Scientist: The target is a bacterial DUF3850 domain-containing protein, possibly just one domain of it. The site is a patch of strands bordered by helices and loops, and the binder is a nanobody, numbered sequentially along its chain.

Target: MKTHDLKIASQHFAPVYVGVKTAELRKNDRDYQVGDLLKLREFSDGEYTGHFVIREVTHVTDVGFVAEGYVLLSMIPMNLLEAA

Starting nanobody: QVQLVESGGGSVQAGGSLRLSCAASGRIFSLLAMAWFRQAPGKERENVAVINDDGGDTYYAESVKGRFTISRDNAKNTVYLQMNSLKPEDTAVYYCAAALIYPPDFTRPSIYDYWGQGTQVTVSS

The two are predicted to dock like this:
Amino acid sequence: MKTHDLKIASQHFAPVYVGVKTAELRKNDRDYQVGDLLKLREFSDGEYTGHFVIREVTHVTDVGFVAEGYVLLSMIPMNLLEAA
Amino acid sequence: QVQLVESGGGSVQAGGSLRLSCAASGRIFSLLAMAWFRQAPGKERENVAVINDDGGDTYYAESVKGRFTISRDNAKNTVYLQMNSLKPEDTAVYYCAAALIYPPDFTRPSIYDYWGQGTQVTVSS
Repeated sequence: MKTHDLKIASQHFAPVYVGVKTAELRKNDRDYQVGDLLKLREFSDGEYTGHFVIREVTHVTDVGFVAEGYVLLSMIPMNLLEAA
Repeated sequence: QVQLVESGGGSVQAGGSLRLSCAASGRIFSLLAMAWFRQAPGKERENVAVINDDGGDTYYAESVKGRFTISRDNAKNTVYLQMNSLKPEDTAVYYCAAALIYPPDFTRPSIYDYWGQGTQVTVSS
């Protein structure tokens, strides 16, 4: 399990943390795997705001047929199993 | 699963100090935003302080600014609330909370996925 620190623009940050944006389109320069964590750090006006959201990769779709070297990362809130 | 356990609460005279601790279980503590909330009898639960994942960003409610300090030790999976110059209006149950997000509205209780059981702080005049 790896945690990938990634920039995300403010216009996309809010849809992710409210739960309506559930995928990320990324160049696969990080060898993303199912079960990896995405730590999406808000980046605005040339700097990090300090805000972030964590998601778990549930599926990696190769989209090279439309965008060479890119993947579509399906993601959900981190699945933390509760102790009974 | 993240479990949070508060400690350090108690009774103190006005003007005194207390240090609250919140021990977190699990290996993801360093990924989380952490907060302290409090609830006095008959009142809504309110945010007291917030700290982002690495401690680089903090927030304090106006009622505690300059008197309370939030800090974290990611090696010990612990967040602290140093409370100085305590007043009777600080009397409340104090809750530790954790979130997998740190958005602009980080003072809302609904942001936080994990909560401790609370520790009582009583400040007598």

Colleague: The complexes are all computer models, so every binding outcome is a prediction. Each round edits the template, meaning the best design so far.

Scientist: We begin with L31D in CDR1 and I101W in CDR3. L31 rests on the target's I54, and I101 on its V53. Is the binder improved?

Colleague: It appears not; predicted binding worsens, with no reliable pose. Either the new charge or the bulky ring could be responsible.

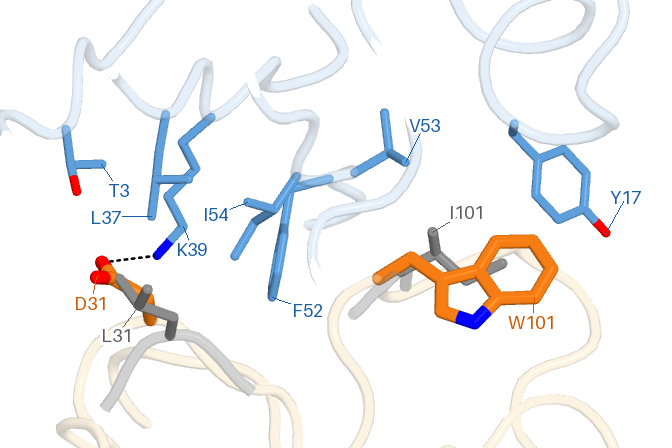
L31D and I101W near target I54 and V53, with old side chains gray, new ones orange and target residues blue. These views use one predicted model apiece and draw its polar contacts as dashes; a bond that most other predictions lack is treated as absent in the text.

Scientist: D53, in CDR2, lies against the target's F52 and forms salt bridges with its K39 and R41. Is the D53N variant a stronger binder?

Colleague: No, it's predicted to be far weaker, and its placement is uncertain. Asparagine keeps the size but drops the charge, so the charge probably matters.

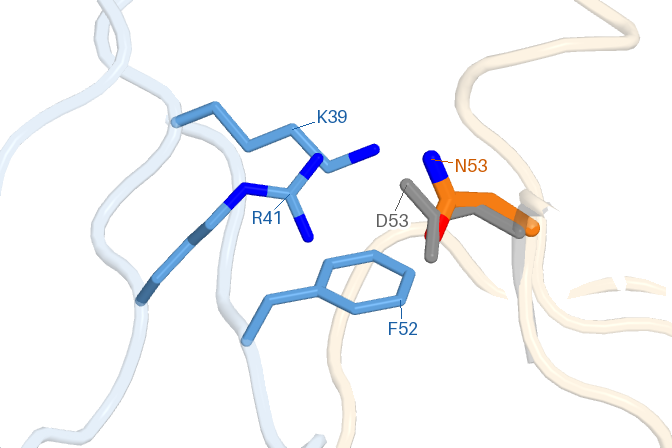
D53N laid onto the template's pose, beside target K39, R41 and F52.

Scientist: In CDR1, S30 grazes the target's K39 and L31 meets its I54. Could S30V with L31K boost affinity?

Colleague: No, the pair is predicted to reduce binding, and no convincing pose emerges. The new lysine may repel target K39, but neither edit is isolated.

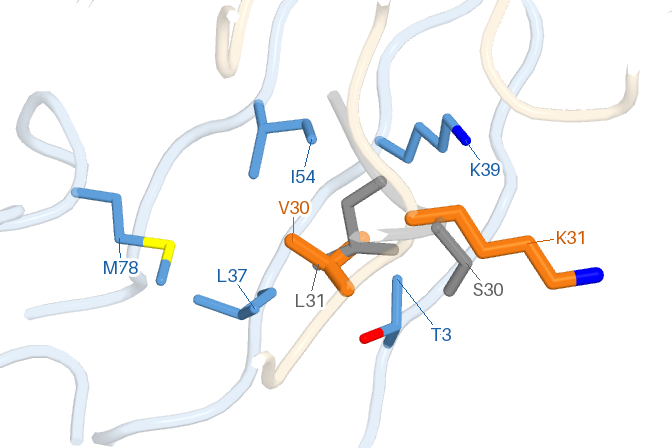
S30V and L31K near target K39 and I54.

Scientist: In CDR3, L100 packs against the target's I54 and M78 and shares a backbone hydrogen bond with I54. P104 touches the target's Y17 and H51. Tell me plainly whether L100Y with P104F helps or harms.

Colleague: It helps, by prediction, and becomes the template. Y100 keeps leucine's contacts, F104 only brushes Y17 and H51, and D53 loses its bridge to target R41. Tyrosine may cover the hydrophobic patch better, though the credit belongs to the pair.

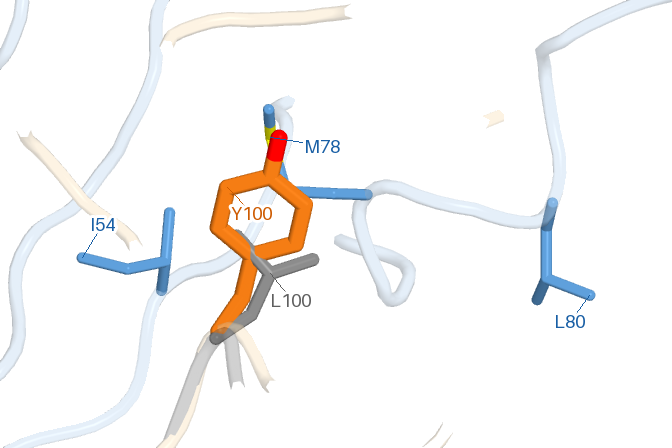
L100Y beside target I54, M78 and L80.

Scientist: Y100 now sits on the target's I54 and M78, with F104 skimming its Y17 and H51. Do Y100F and F104L improve the binder?

Colleague: It appears not; modelled binding worsens sharply, leaving no dependable pose. The lost hydroxyl or the lost ring at 104 could be the cause.

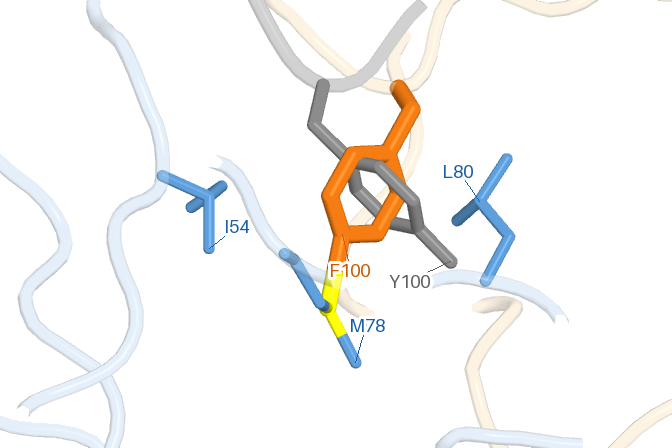
Y100F beside target I54, M78 and L80.

Scientist: P103, in CDR3, leans on the target's Y17. Is the P103Q variant stronger?

Colleague: No, it's predicted to be much weaker. Yet Q103 reaches the target's F13, Y17 and H51, and D53 regains R41. The contacts don't explain the loss, though a polar amide may sit poorly among those rings.

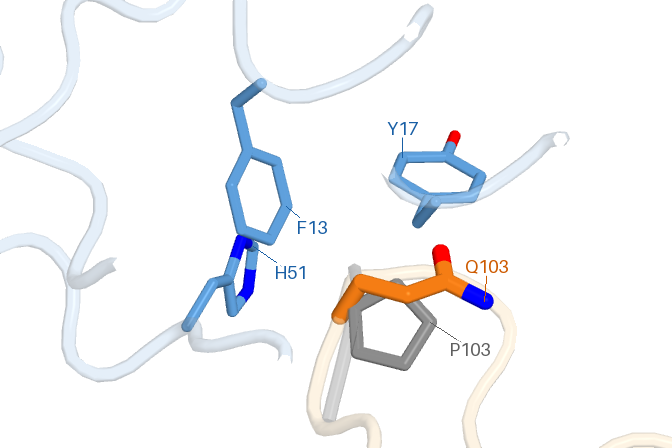
P103Q among target F13, Y17 and H51.

Scientist: D53 pairs with the target's K39, and Y100 covers its I54 and M78. Could D53L with Y100R boost affinity?

Colleague: No, it's expected to cut binding severely, and the pose is unresolved. Removing a salt bridge and putting charge on a hydrophobic patch could each hurt.

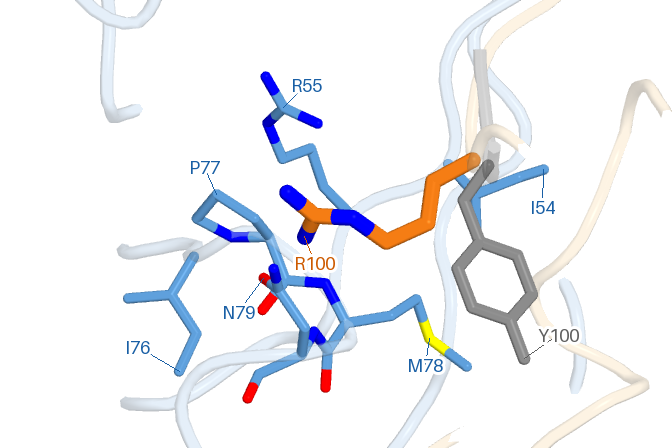
Y100R laid onto the template's pose, near target I54, R55 and M78.

Scientist: Take Y100F with F104N, replacing the residue on target I54 and M78 and the one skimming Y17 and H51. Does that help or harm?

Colleague: It harms predicted binding greatly, with no credible pose. Y100F is a recurring suspect, but the polar asparagine may contribute.

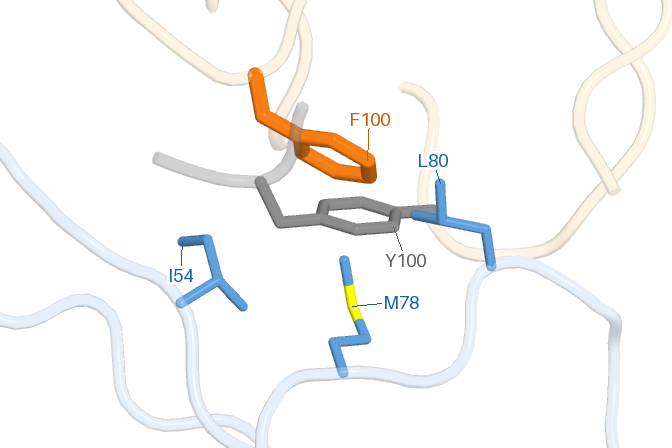
Y100F near target I54, M78 and L80.

Scientist: Is the binder improved by Y100V alone, at that same contact with target I54 and M78?

Colleague: It appears not; computed binding falls steeply and no pose is trustworthy. Valine is probably too short to span both residues as leucine and tyrosine do.

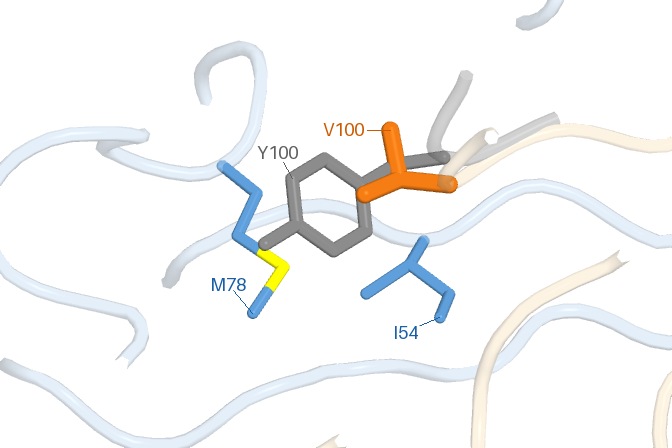
Y100V facing target I54 and M78.

Scientist: In this template, I101 touches the target's Y17 and V53. Is the I101F variant a stronger binder?

Colleague: No, it's expected to be far weaker, without a settled pose. Together with the earlier tryptophan, this suggests little room for a ring.

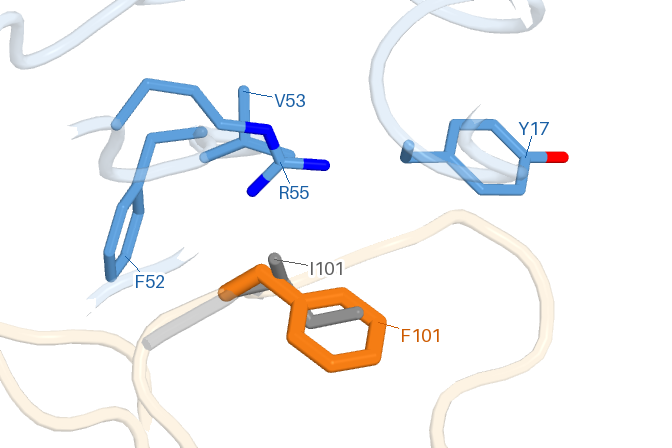
I101F near target Y17, F52 and V53.

Scientist: Could L31D by itself boost affinity, replacing the leucine on target I54?

Colleague: No, predicted binding stays about level, so the template stands. D31 trades I54 for a salt bridge and a backbone hydrogen bond with target K39, and D53 recovers R41. The changes may cancel out. That points toward I101W in the first round, although the template differed.

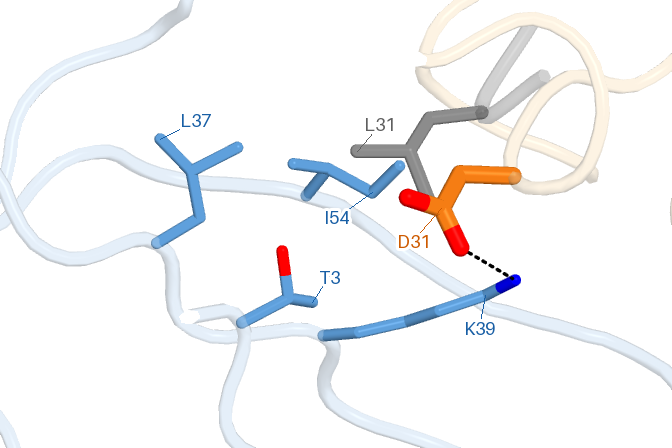
L31D near target K39 and I54.

Scientist: D53 bridges to the target's K39. In CDR3, Y102 lies along its G50 and F52, bonding backbone to backbone with F52. Tell me plainly what D53I with Y102K does.

Colleague: It harms predicted binding badly, and the nanobody finds no clear position. Losing an acid and adding a base near a positive patch could both count against it.

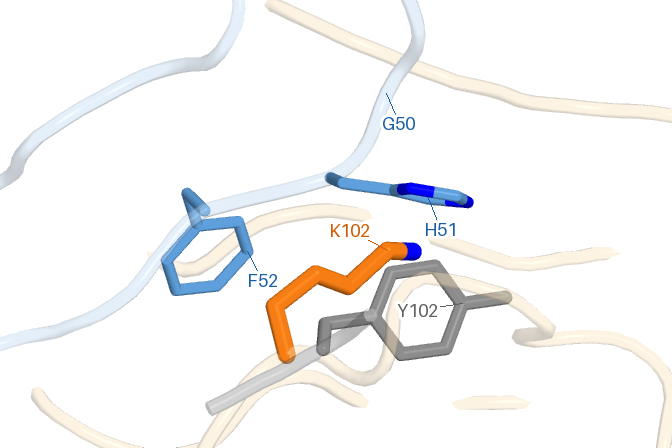
Y102K beside target G50, H51 and F52.

Scientist: R27, in CDR1, forms salt bridges with the target's E56 and E82 and touches its M78. D105, in CDR3, grazes the target's Y17. Do R27Y and D105R improve things?

Colleague: It appears not; predicted binding is far worse and the pose doubtful. Tyrosine cannot make those salt bridges, though the charge reversal at 105 may also matter.

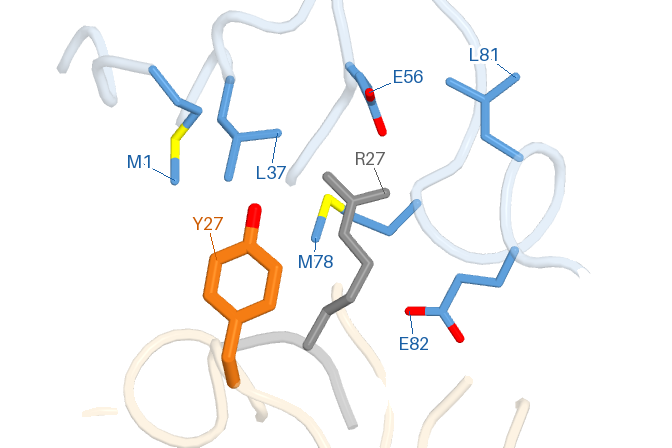
R27Y laid onto the template's pose, near target E56, M78 and E82.

Scientist: Is the Y102S variant stronger, with serine replacing the ring on target G50 and F52?

Colleague: No, it's much weaker in the model. S102 keeps the backbone bond to F52, touches H51 and hydrogen-bonds to G50's backbone, but binder P103 leaves target Y17. The ring probably supplies packing and loop support that serine cannot.

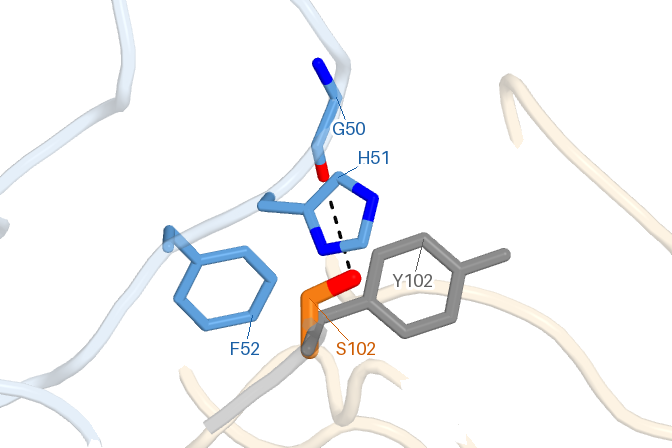
Y102S beside target G50, H51 and F52.

Scientist: P103 rests on the target's Y17, and F104 skims its Y17 and H51. Could P103M with F104I boost affinity?

Colleague: Yes, the pair is predicted to boost binding, and this becomes the template. M103 still packs against Y17, while I104 just brushes H51. Contacts change too little to explain the gain, and neither edit can claim it alone.

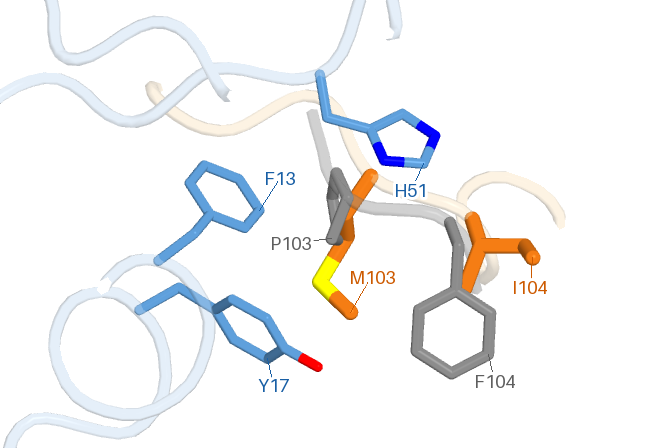
P103M and F104I near target F13, Y17 and H51.

Scientist: D113, in CDR3, hydrogen-bonds to the target's N79. Does D113N help or harm?

Colleague: It harms, according to the prediction. N113 hardly reaches N79, and binder L31 slips off target I54, though contacts appear with the target's K39, G50 and F52. The carboxylate may be the better hydrogen-bond acceptor here.

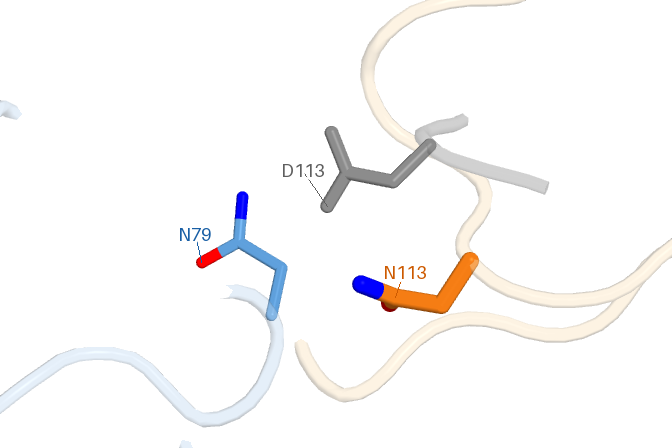
D113N beside target N79.

Scientist: Y100 covers the target's I54 and M78, and Y114, in CDR3, hydrogen-bonds to its E82. Is the binder improved by Y100F with Y114T?

Colleague: It appears not; predicted binding drops heavily, with no firm pose. Threonine may fall short of E82. Every variant carrying Y100F fares badly, but each carries another edit, so the hydroxyl's role stays unproven.

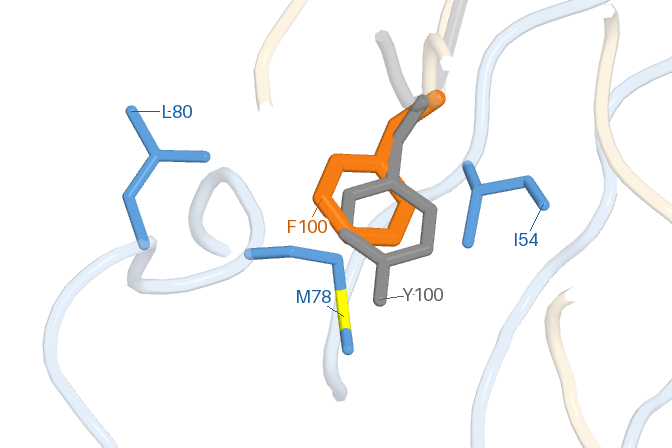
Y100F next to target I54, M78 and L80.

Scientist: L31 now packs against the target's T3 and I54. Is the L31I variant stronger?

Colleague: No, it's predicted to be far weaker. I31 keeps I54, loses T3 and gains a backbone hydrogen bond to target K39. Branching next to the backbone may fit awkwardly, since leucine and aspartate both lack it, but the contacts hardly explain such a drop.

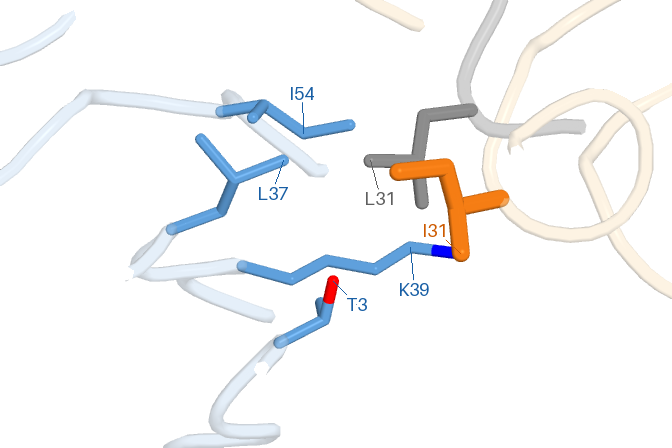
L31I near target T3, K39 and I54.

Scientist: M103 lies against the target's Y17. Could M103G boost affinity?

Colleague: Yes, it's expected to boost binding, and the edit is kept. G103 hydrogen-bonds to Y17 through its backbone, and binder D105 now packs against Y17 and hydrogen-bonds to it too. Glycine's small size and flexibility probably let the loop settle closer.

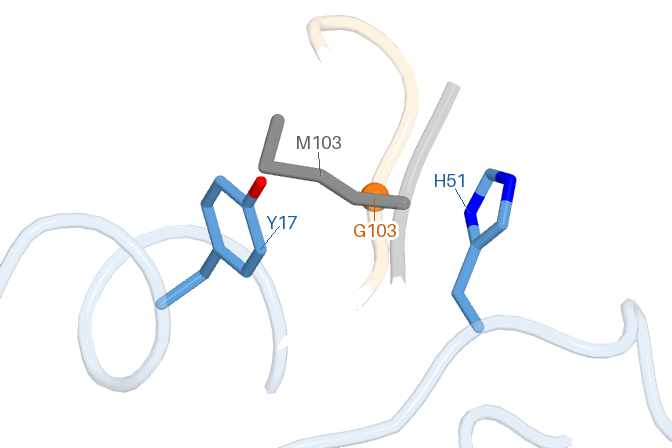
M103G near target Y17 and H51.

Scientist: Which design comes out best overall?

Colleague: That one, carrying L100Y, P103G and P104I relative to the start. It is predicted to bind far better than the starting nanobody, with a confidently modelled interface.

Final nanobody: QVQLVESGGGSVQAGGSLRLSCAASGRIFSLLAMAWFRQAPGKERENVAVINDDGGDTYYAESVKGRFTISRDNAKNTVYLQMNSLKPEDTAVYYCAAAYIYGIDFTRPSIYDYWGQGTQVTVSS

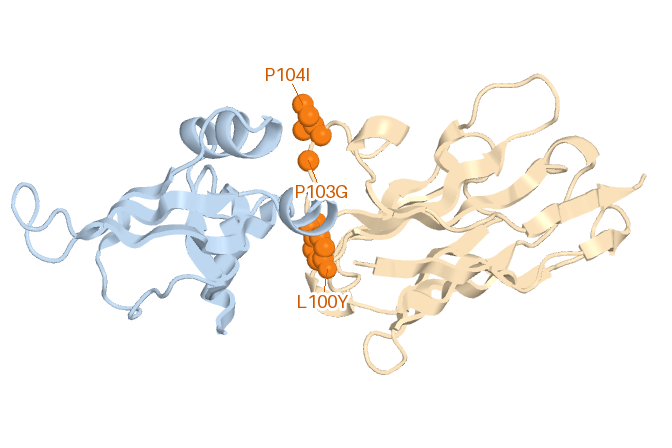
The whole final complex, with the target pale blue, the binder pale orange and side chains that differ from the start as orange spheres.

Scientist: So what does this target want from a binder?

Colleague: The predictions favor a CDR3 that pairs its backbone with the target's F52 and I54. They favor tyrosine at binder position 100 over target I54 and M78, isoleucine at 101 against Y17 and V53, and a ring at 102 along G50 to F52. Glycine at 103 appears to let the backbone and D105 engage target Y17, while 104 makes little contact.

Around that core, they favor binder D53 opposite target K39, D113 opposite N79 and, less certainly, R27 opposite E56 and Y114 against E82. Position 31 suits leucine and, on an earlier template, tolerates aspartate. They argue against neutralizing D53 or D113, shrinking 100 or 102, rings at 101, glutamine at 103 and isoleucine at 31. Extra contacts alone do not guarantee better predicted binding.